# Side-chain changes in a nanobody against a FlgD/Vpr Ig-like domain

The nanobody covered a surface of neighbouring strands and adjoining loops on a bacterial FlgD/Vpr Ig-like domain-containing protein. All structures and binding outcomes described here came from computational prediction, not measurement.

Target: MDVSGLSGVSTPAVRSLDLTLAPNPANPRVVISWNLPQAGHLQTDVFDLAGRRVDRLVDGYREAGPGAVAWNGKDASGRAMSSGVYLVRVESAGLSENRSVTLVR

Starting nanobody: EVQLVESGGGLVQPGGSLRLSCTASGMILGIADSGWYRQAPGNQRELAATIYVPGVIKYADSVKGRFTISRDKNTVYLQMNSLKPEDTAVYYCHLRDFVDGDYTVDYWGQGTQVTVSS

Here is the predicted structure of the unmutated complex.
Amino acid sequence: MDVSGLSGVSTPAVRSLDLTLAPNPANPRVVISWNLPQAGHLQTDVFDLAGRRVDRLVDGYREAGPGAVAWNGKDASGRAMSSGVYLVRVESAGLSENRSVTLVR
Amino acid sequence: EVQLVESGGGLVQPGGSLRLSCTASGMILGIADSGWYRQAPGNQRELAATIYVPGVIKYADSVKGRFTISRDKNTVYLQMNSLKPEDTAVYYCHLRDFVDGDYTVDYWGQGTQVTVSS
Repeated sequence: MDVSGLSGVSTPAVRSLDLTLAPNPANPRVVISWNLPQAGHLQTDVFDLAGRRVDRLVDGYREAGPGAVAWNGKDASGRAMSSGVYLVRVESAGLSENRSVTLVR
Repeated sequence: EVQLVESGGGLVQPGGSLRLSCTASGMILGIADSGWYRQAPGNQRELAATIYVPGVIKYADSVKGRFTISRDKNTVYLQMNSLKPEDTAVYYCHLRDFVDGDYTVDYWGQGTQVTVSS
């Protein structure tokens, strides 16, 4: 049985957004950062565990390379969200990555 | 308020080395952009080296291979090797804090003079 995408001494190239959340847990601020492989439209969203969108932090064109935004544990109306686990999703040019963040208040 | 304290500048002969340090009080550098800009007399301030969150490093073409940027929790360093007279400038520590959404705040050090001369 062969493992697809592997050969001898080499590994397949992986293209990703390099999504990083810090600090995690957030109290209440987390910096959400990425490294875009190509310029394009980028969306950054925060969801609760029920799948409801809490806020959309980025929805627009971004240059290739590193970028970041901050989430302060609030919804789109500025209401403080409760302590708990939230999902951060970043999407651009057919790439999508998700990471959880624990909010401590 | 975030305060930046720079050190390590001075006078050095061509081919020499200097190590700049910038200590940030009130901020953890792992969640900020941090780096060094420089300004020679009569010129605009220009990027020398920066570490972007999440850790991507960028150098100006004029210093690649000679300068190395690094950081720890609250200090960013610039190791400058093989210094040339054209590296003479005031070097400014720069920090970009990500505050809320797209809103950022930039902090600048007071500057430290680097002079490369015989």

Numbering runs sequentially along each chain, without an antibody scheme. Initially, binder CDR1 touched target A22, CDR2 met T20, S33 and P66, and CDR3 reached R29, V31, R62, A68, A70 and N72. Each mutant was made from, and compared with, the working design, meaning the best one so far.

## V56L and D100I

The V56L/D100I mutant was judged to bind far worse in the prediction. Binder V56 in CDR2 had rested on target P66, and D100 in CDR3 had hydrogen-bonded to target N72. Isoleucine cannot make that side-chain bond, but the mutant could not be placed reliably, and neither change could be blamed alone.

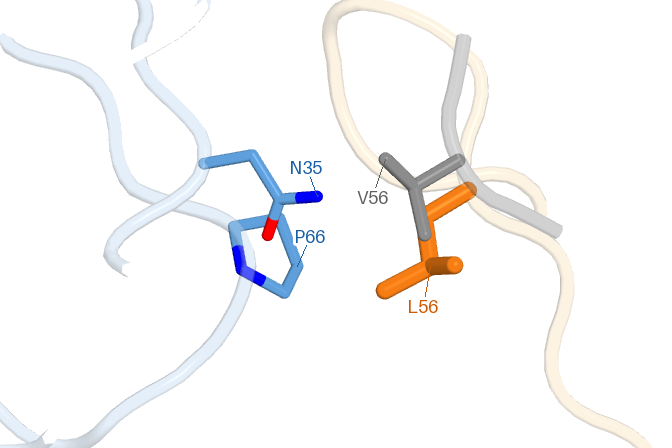
V56L near target N35 and P66, with the old side chain gray, the new one orange and target residues blue. Only one of the repeated predictions is pictured each time, with dashes for its possible hydrogen bonds; the text counts only contacts that most of the models share.

## D97E and D102L

Here D97E with D102L kept predicted binding about steady. In CDR3, E97 preserved the salt bridge to target R29. L102 traded a salt bridge with target R62 for nonpolar contact with V58 and V69, possibly an even exchange. Neither change was kept.

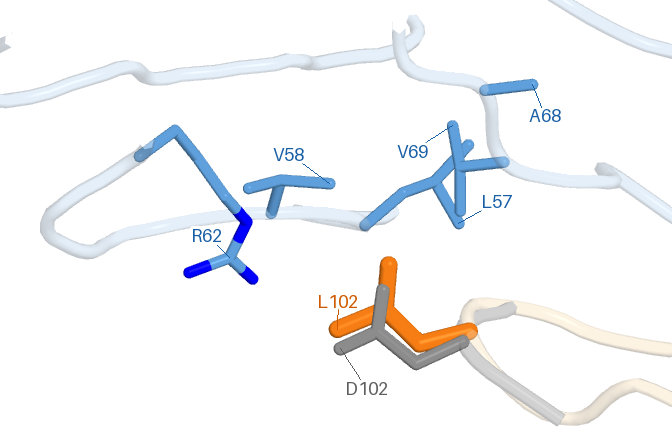
D102L beside target L57, V58, R62, A68 and V69.

## D100F

The model suggested that D100F left affinity lower than before. The ring lay against target N72 where aspartate had made a hydrogen bond, and binder V99 lost its backbone bond to N72. Binder V53 gained contact with target V31, but this apparently did not offset the lost polar pairing.

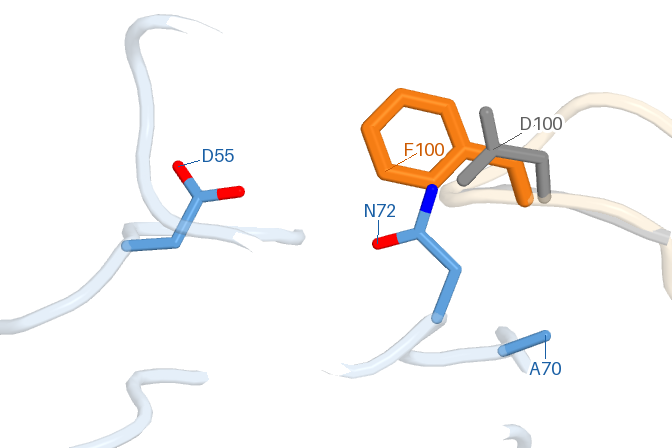
D100F with target D55, A70 and N72.

## Y52D

Y52D was predicted to reduce affinity sharply. The CDR2 tyrosine had lain against target P66, whereas the short, charged aspartate found no stable partner. Binder I31, V56 and V99 also lost their contacts, although V53 gained one with target V31. The aromatic ring probably helped seat the wider interface.

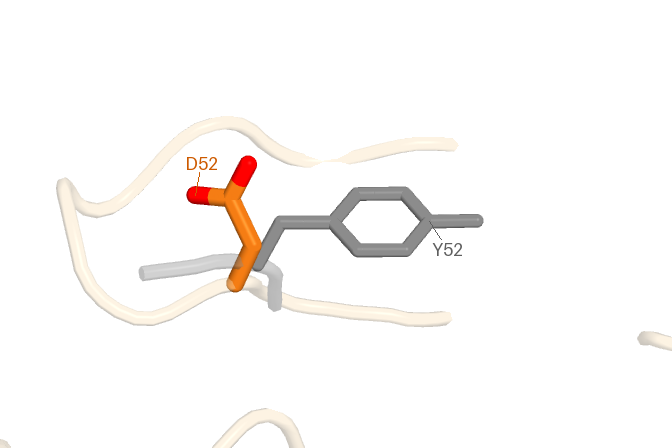
Y52D, with the old binder laid onto the new pose and no target residue near enough to draw.

## F98M

Computed binding was far worse for F98M. In CDR3, F98 had covered target V31 and A68 while its backbone hydrogen-bonded to R29. The mutant gave no dependable pose, suggesting that a flexible nonpolar chain could not replace the flat ring.

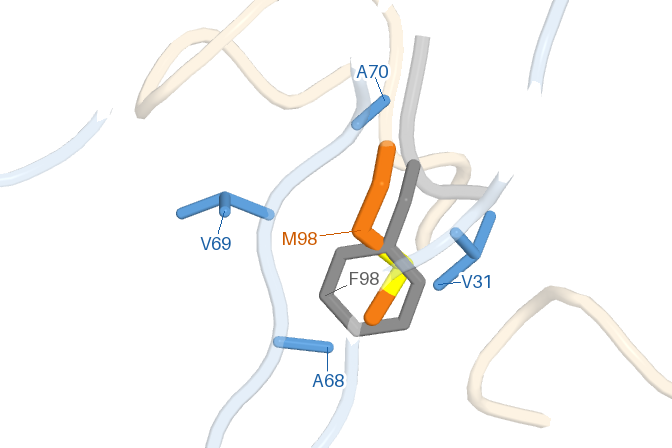
F98M near target V31, A68, V69 and A70.

## V53K

Here V53K greatly lowered predicted binding. The CDR2 valine had sat against target S33, and with lysine the binder's placement became uncertain. A long, charged side chain may have been hard to accommodate so close to the strand.

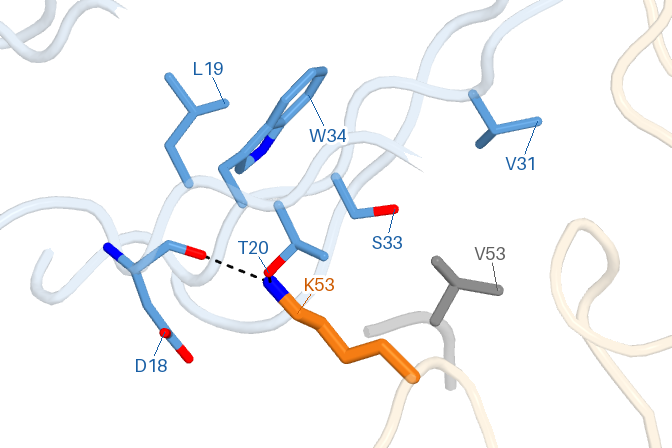
V53K among target D18, L19, T20, V31, S33 and W34.

## I31W and D102P

The model suggested that I31W with D102P raised affinity. In CDR1, the larger W31 extended the contact with target A22 to P23. P102 gave up the salt bridge to target R62 and only grazed V69, though proline may have stiffened CDR3. This comparison could not separate the two effects, and both changes entered the working design.

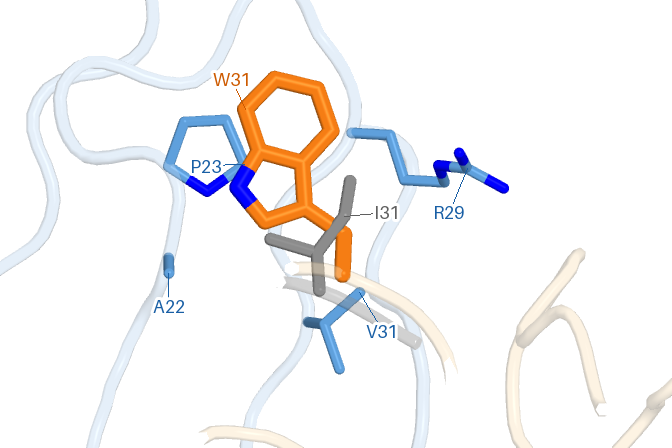
I31W beside target A22, P23, R29 and V31.

## Y52W and V56G

Together, Y52W and V56G were predicted to reduce affinity severely. Both original CDR2 residues had touched target P66, and the mutant had no trustworthy pose. Enlarging one side chain while removing the other may have spoiled the fit around the proline, but their separate costs were unknown.

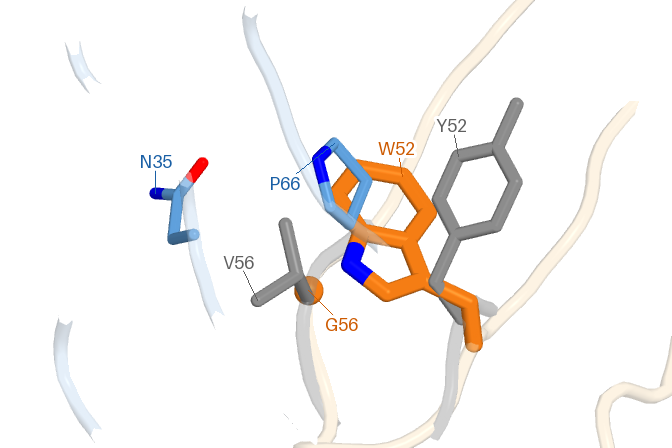
Y52W and V56G near target N35 and P66.

## V99T

Modelled binding was far worse with V99T. This CDR3 position kept its backbone hydrogen bond to target N72, so the contacts did not explain the loss. Threonine swaps a methyl for a hydroxyl, and the site may have preferred a nonpolar group.

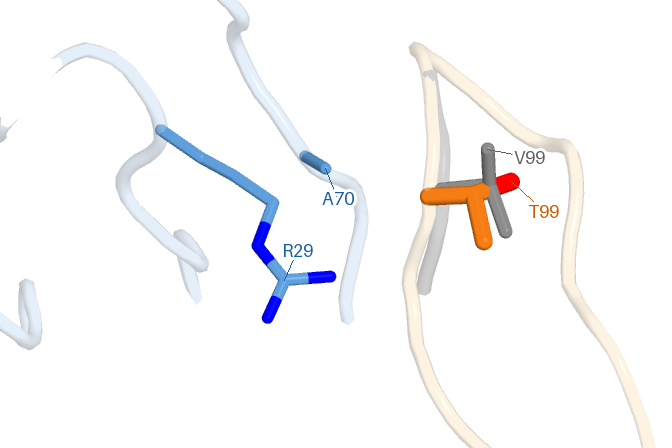
V99T with target R29 and A70.

## F98W and G101N

Here F98W with G101N lowered computed binding steeply. Binder F98 had covered target V31 and A68, and G101 had paired backbone to backbone with target A70. No reliable pose emerged. Added bulk at either position could have pushed CDR3 off the strand.

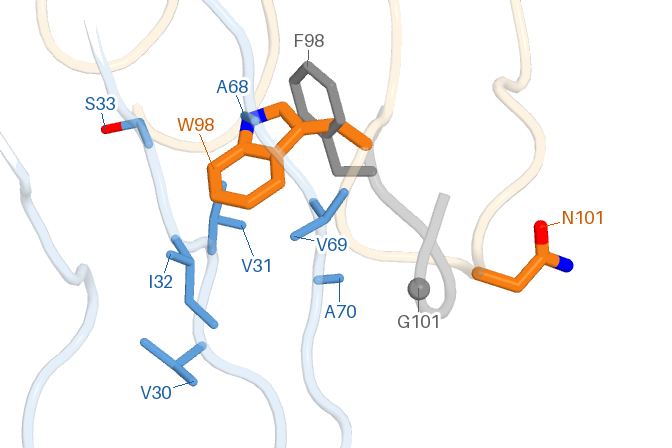
F98W and G101N, laid onto the earlier design's pose, near target V30 to S33 and A68 to A70.

## W31I

The model suggested that W31I left affinity about where it was. The restored isoleucine kept target A22 but no longer reached P23. That extra contact therefore seemed to matter little, pointing tentatively to D102P as the larger part of the earlier gain. The working design retained W31.

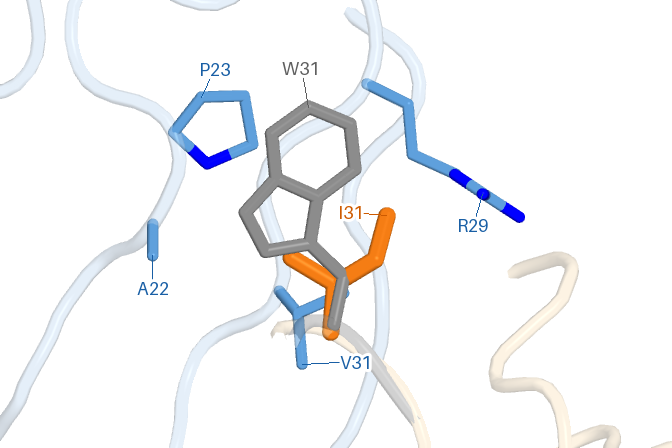
W31I beside target A22, P23, R29 and V31.

## P54L

P54L was an affinity-reducing change in the prediction. The CDR2 proline had touched target T20, and leucine reached S33 and N35 as well. The added contacts brought no benefit, perhaps because the longer side chain crowded the strands.

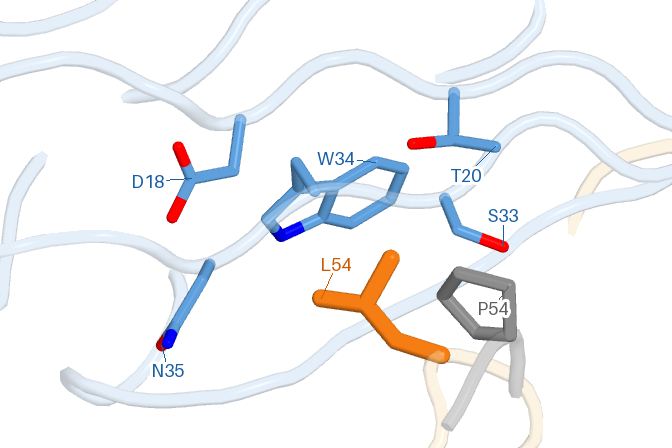
P54L among target D18, T20, S33, W34 and N35.

## P54V

The P54V mutant was predicted to bind better. Valine left target T20 and settled against D18, S33 and W34, while binder V56 moved from target P66 to N35. A compact, branched, nonpolar side chain apparently let CDR2 sit more favorably. The change joined the working design.

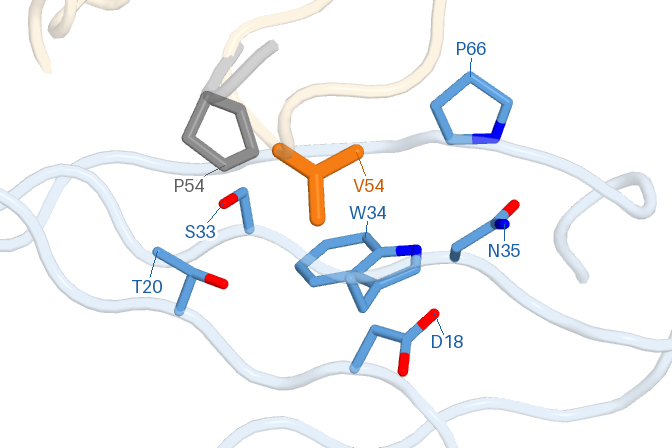
P54V with target D18, T20, S33, W34, N35 and P66.

## V99P

Here V99P held computed binding roughly steady. The backbone hydrogen bond to target N72 survived, as proline can still accept one through its carbonyl. Tolerance of proline but not threonine was consistent with a nonpolar preference. V99 was retained.

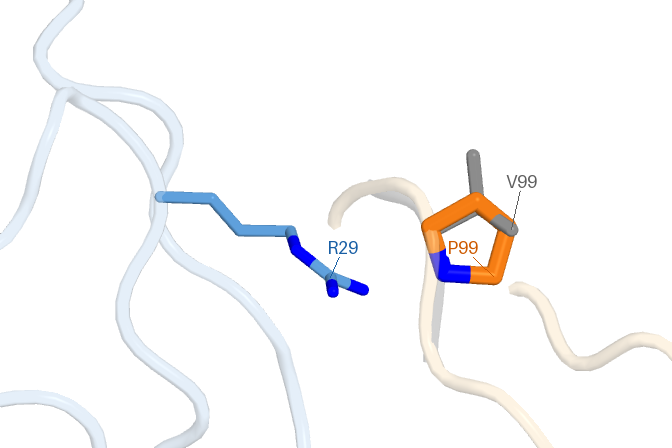
V99P near target R29.

## P102E

The model suggested that P102E left affinity essentially unchanged. Proline had only brushed target V69, whereas glutamate touched V58 and restored a salt bridge to R62. These contacts may have balanced a loss of rigidity, or the position may simply have accepted varied chemistry. P102 stayed.

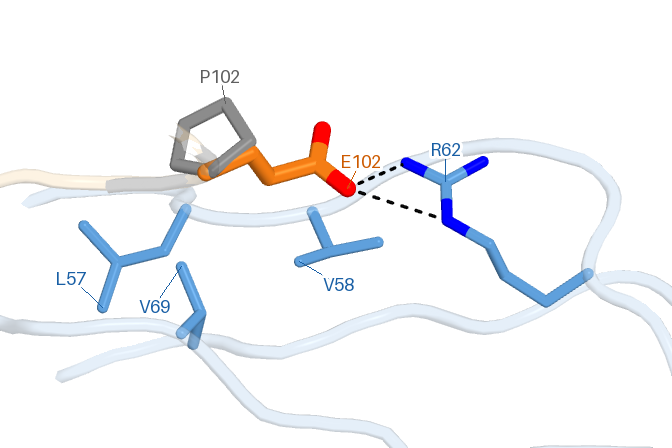
P102E beside target L57, V58, R62 and V69.

## I28D

I28D was predicted to be about neutral for affinity. Neither side chain at this CDR1 position made lasting contact with the target, which probably explained why a new charge was tolerated. The change was not adopted.

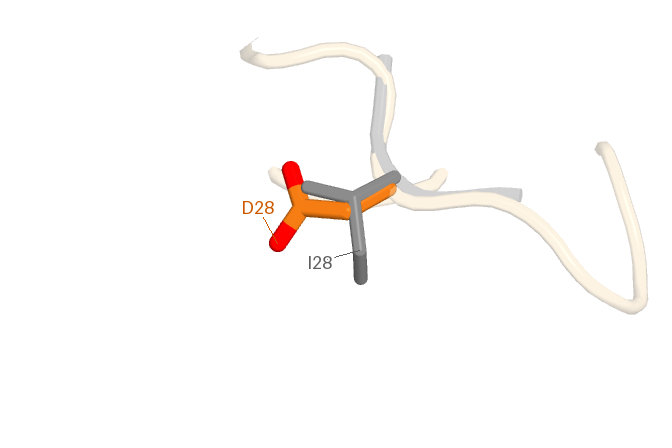
I28D, with no target residue near enough to draw.

## V54T

Predicted binding was far worse for V54T. Threonine lost valine's contacts with target D18, S33 and W34 and touched P66 instead, while binder V56 lost target N35. Because the two side chains are similar in shape, the polar hydroxyl was the likely cause. V54 remained.

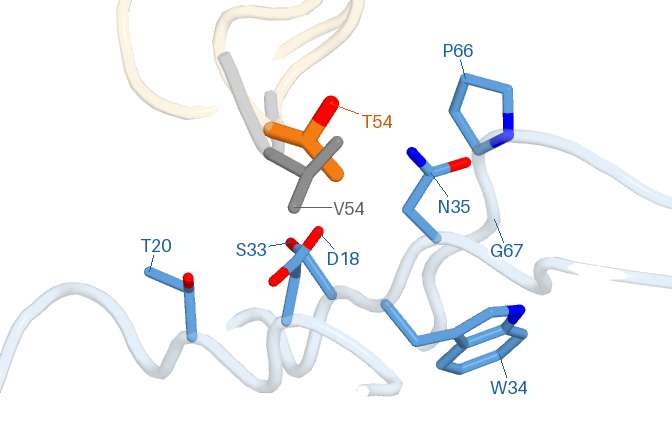
V54T with target D18, T20, S33, W34, N35, P66 and G67.

## The final design

The best design carried I31W, P54V and D102P. It was predicted to bind far better than the starting nanobody, with a confidently modelled interface.

Final nanobody: EVQLVESGGGLVQPGGSLRLSCTASGMILGWADSGWYRQAPGNQRELAATIYVVGVIKYADSVKGRFTISRDKNTVYLQMNSLKPEDTAVYYCHLRDFVDGPYTVDYWGQGTQVTVSS

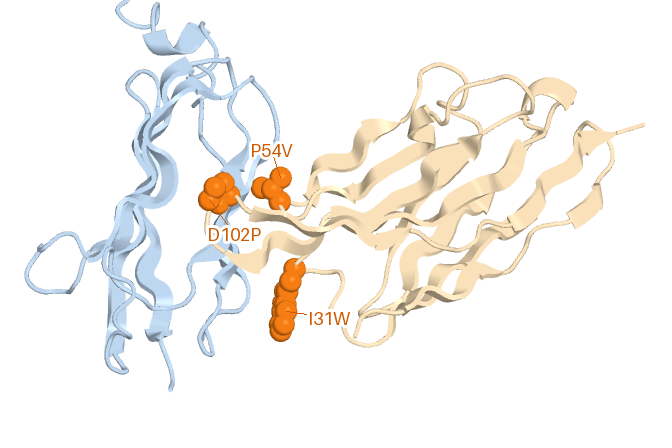
The whole final complex, with the target pale blue, the binder pale orange and side chains that differ from the start as orange spheres.

## What this target wants from a binder

In CDR2, the predictions favored Y52 against target P66, a small nonpolar residue at 53 beside target V31, and valine at 54 against target D18, S33 and W34. They disfavored aspartate at 52, lysine at 53, and either a longer or a polar replacement for V54.

In CDR3, they favored F98 over target V31 and A68, valine or proline at 99, and D100 hydrogen-bonded to target N72. Methionine at 98, threonine at 99 and phenylalanine at 100 were changes to avoid. An acidic residue at 97 paired with target R29 in both forms tried. Binder V56 and G101 were altered only in double mutants that fared badly, so keeping them was the cautious choice.

Binder positions 28, 31 and 102 allowed more freedom, and the salt bridge to target R62 appeared dispensable. Overall, the predictions favored closely fitting nonpolar side chains over the strands, with polar contacts preserved at target R29, A70 and N72.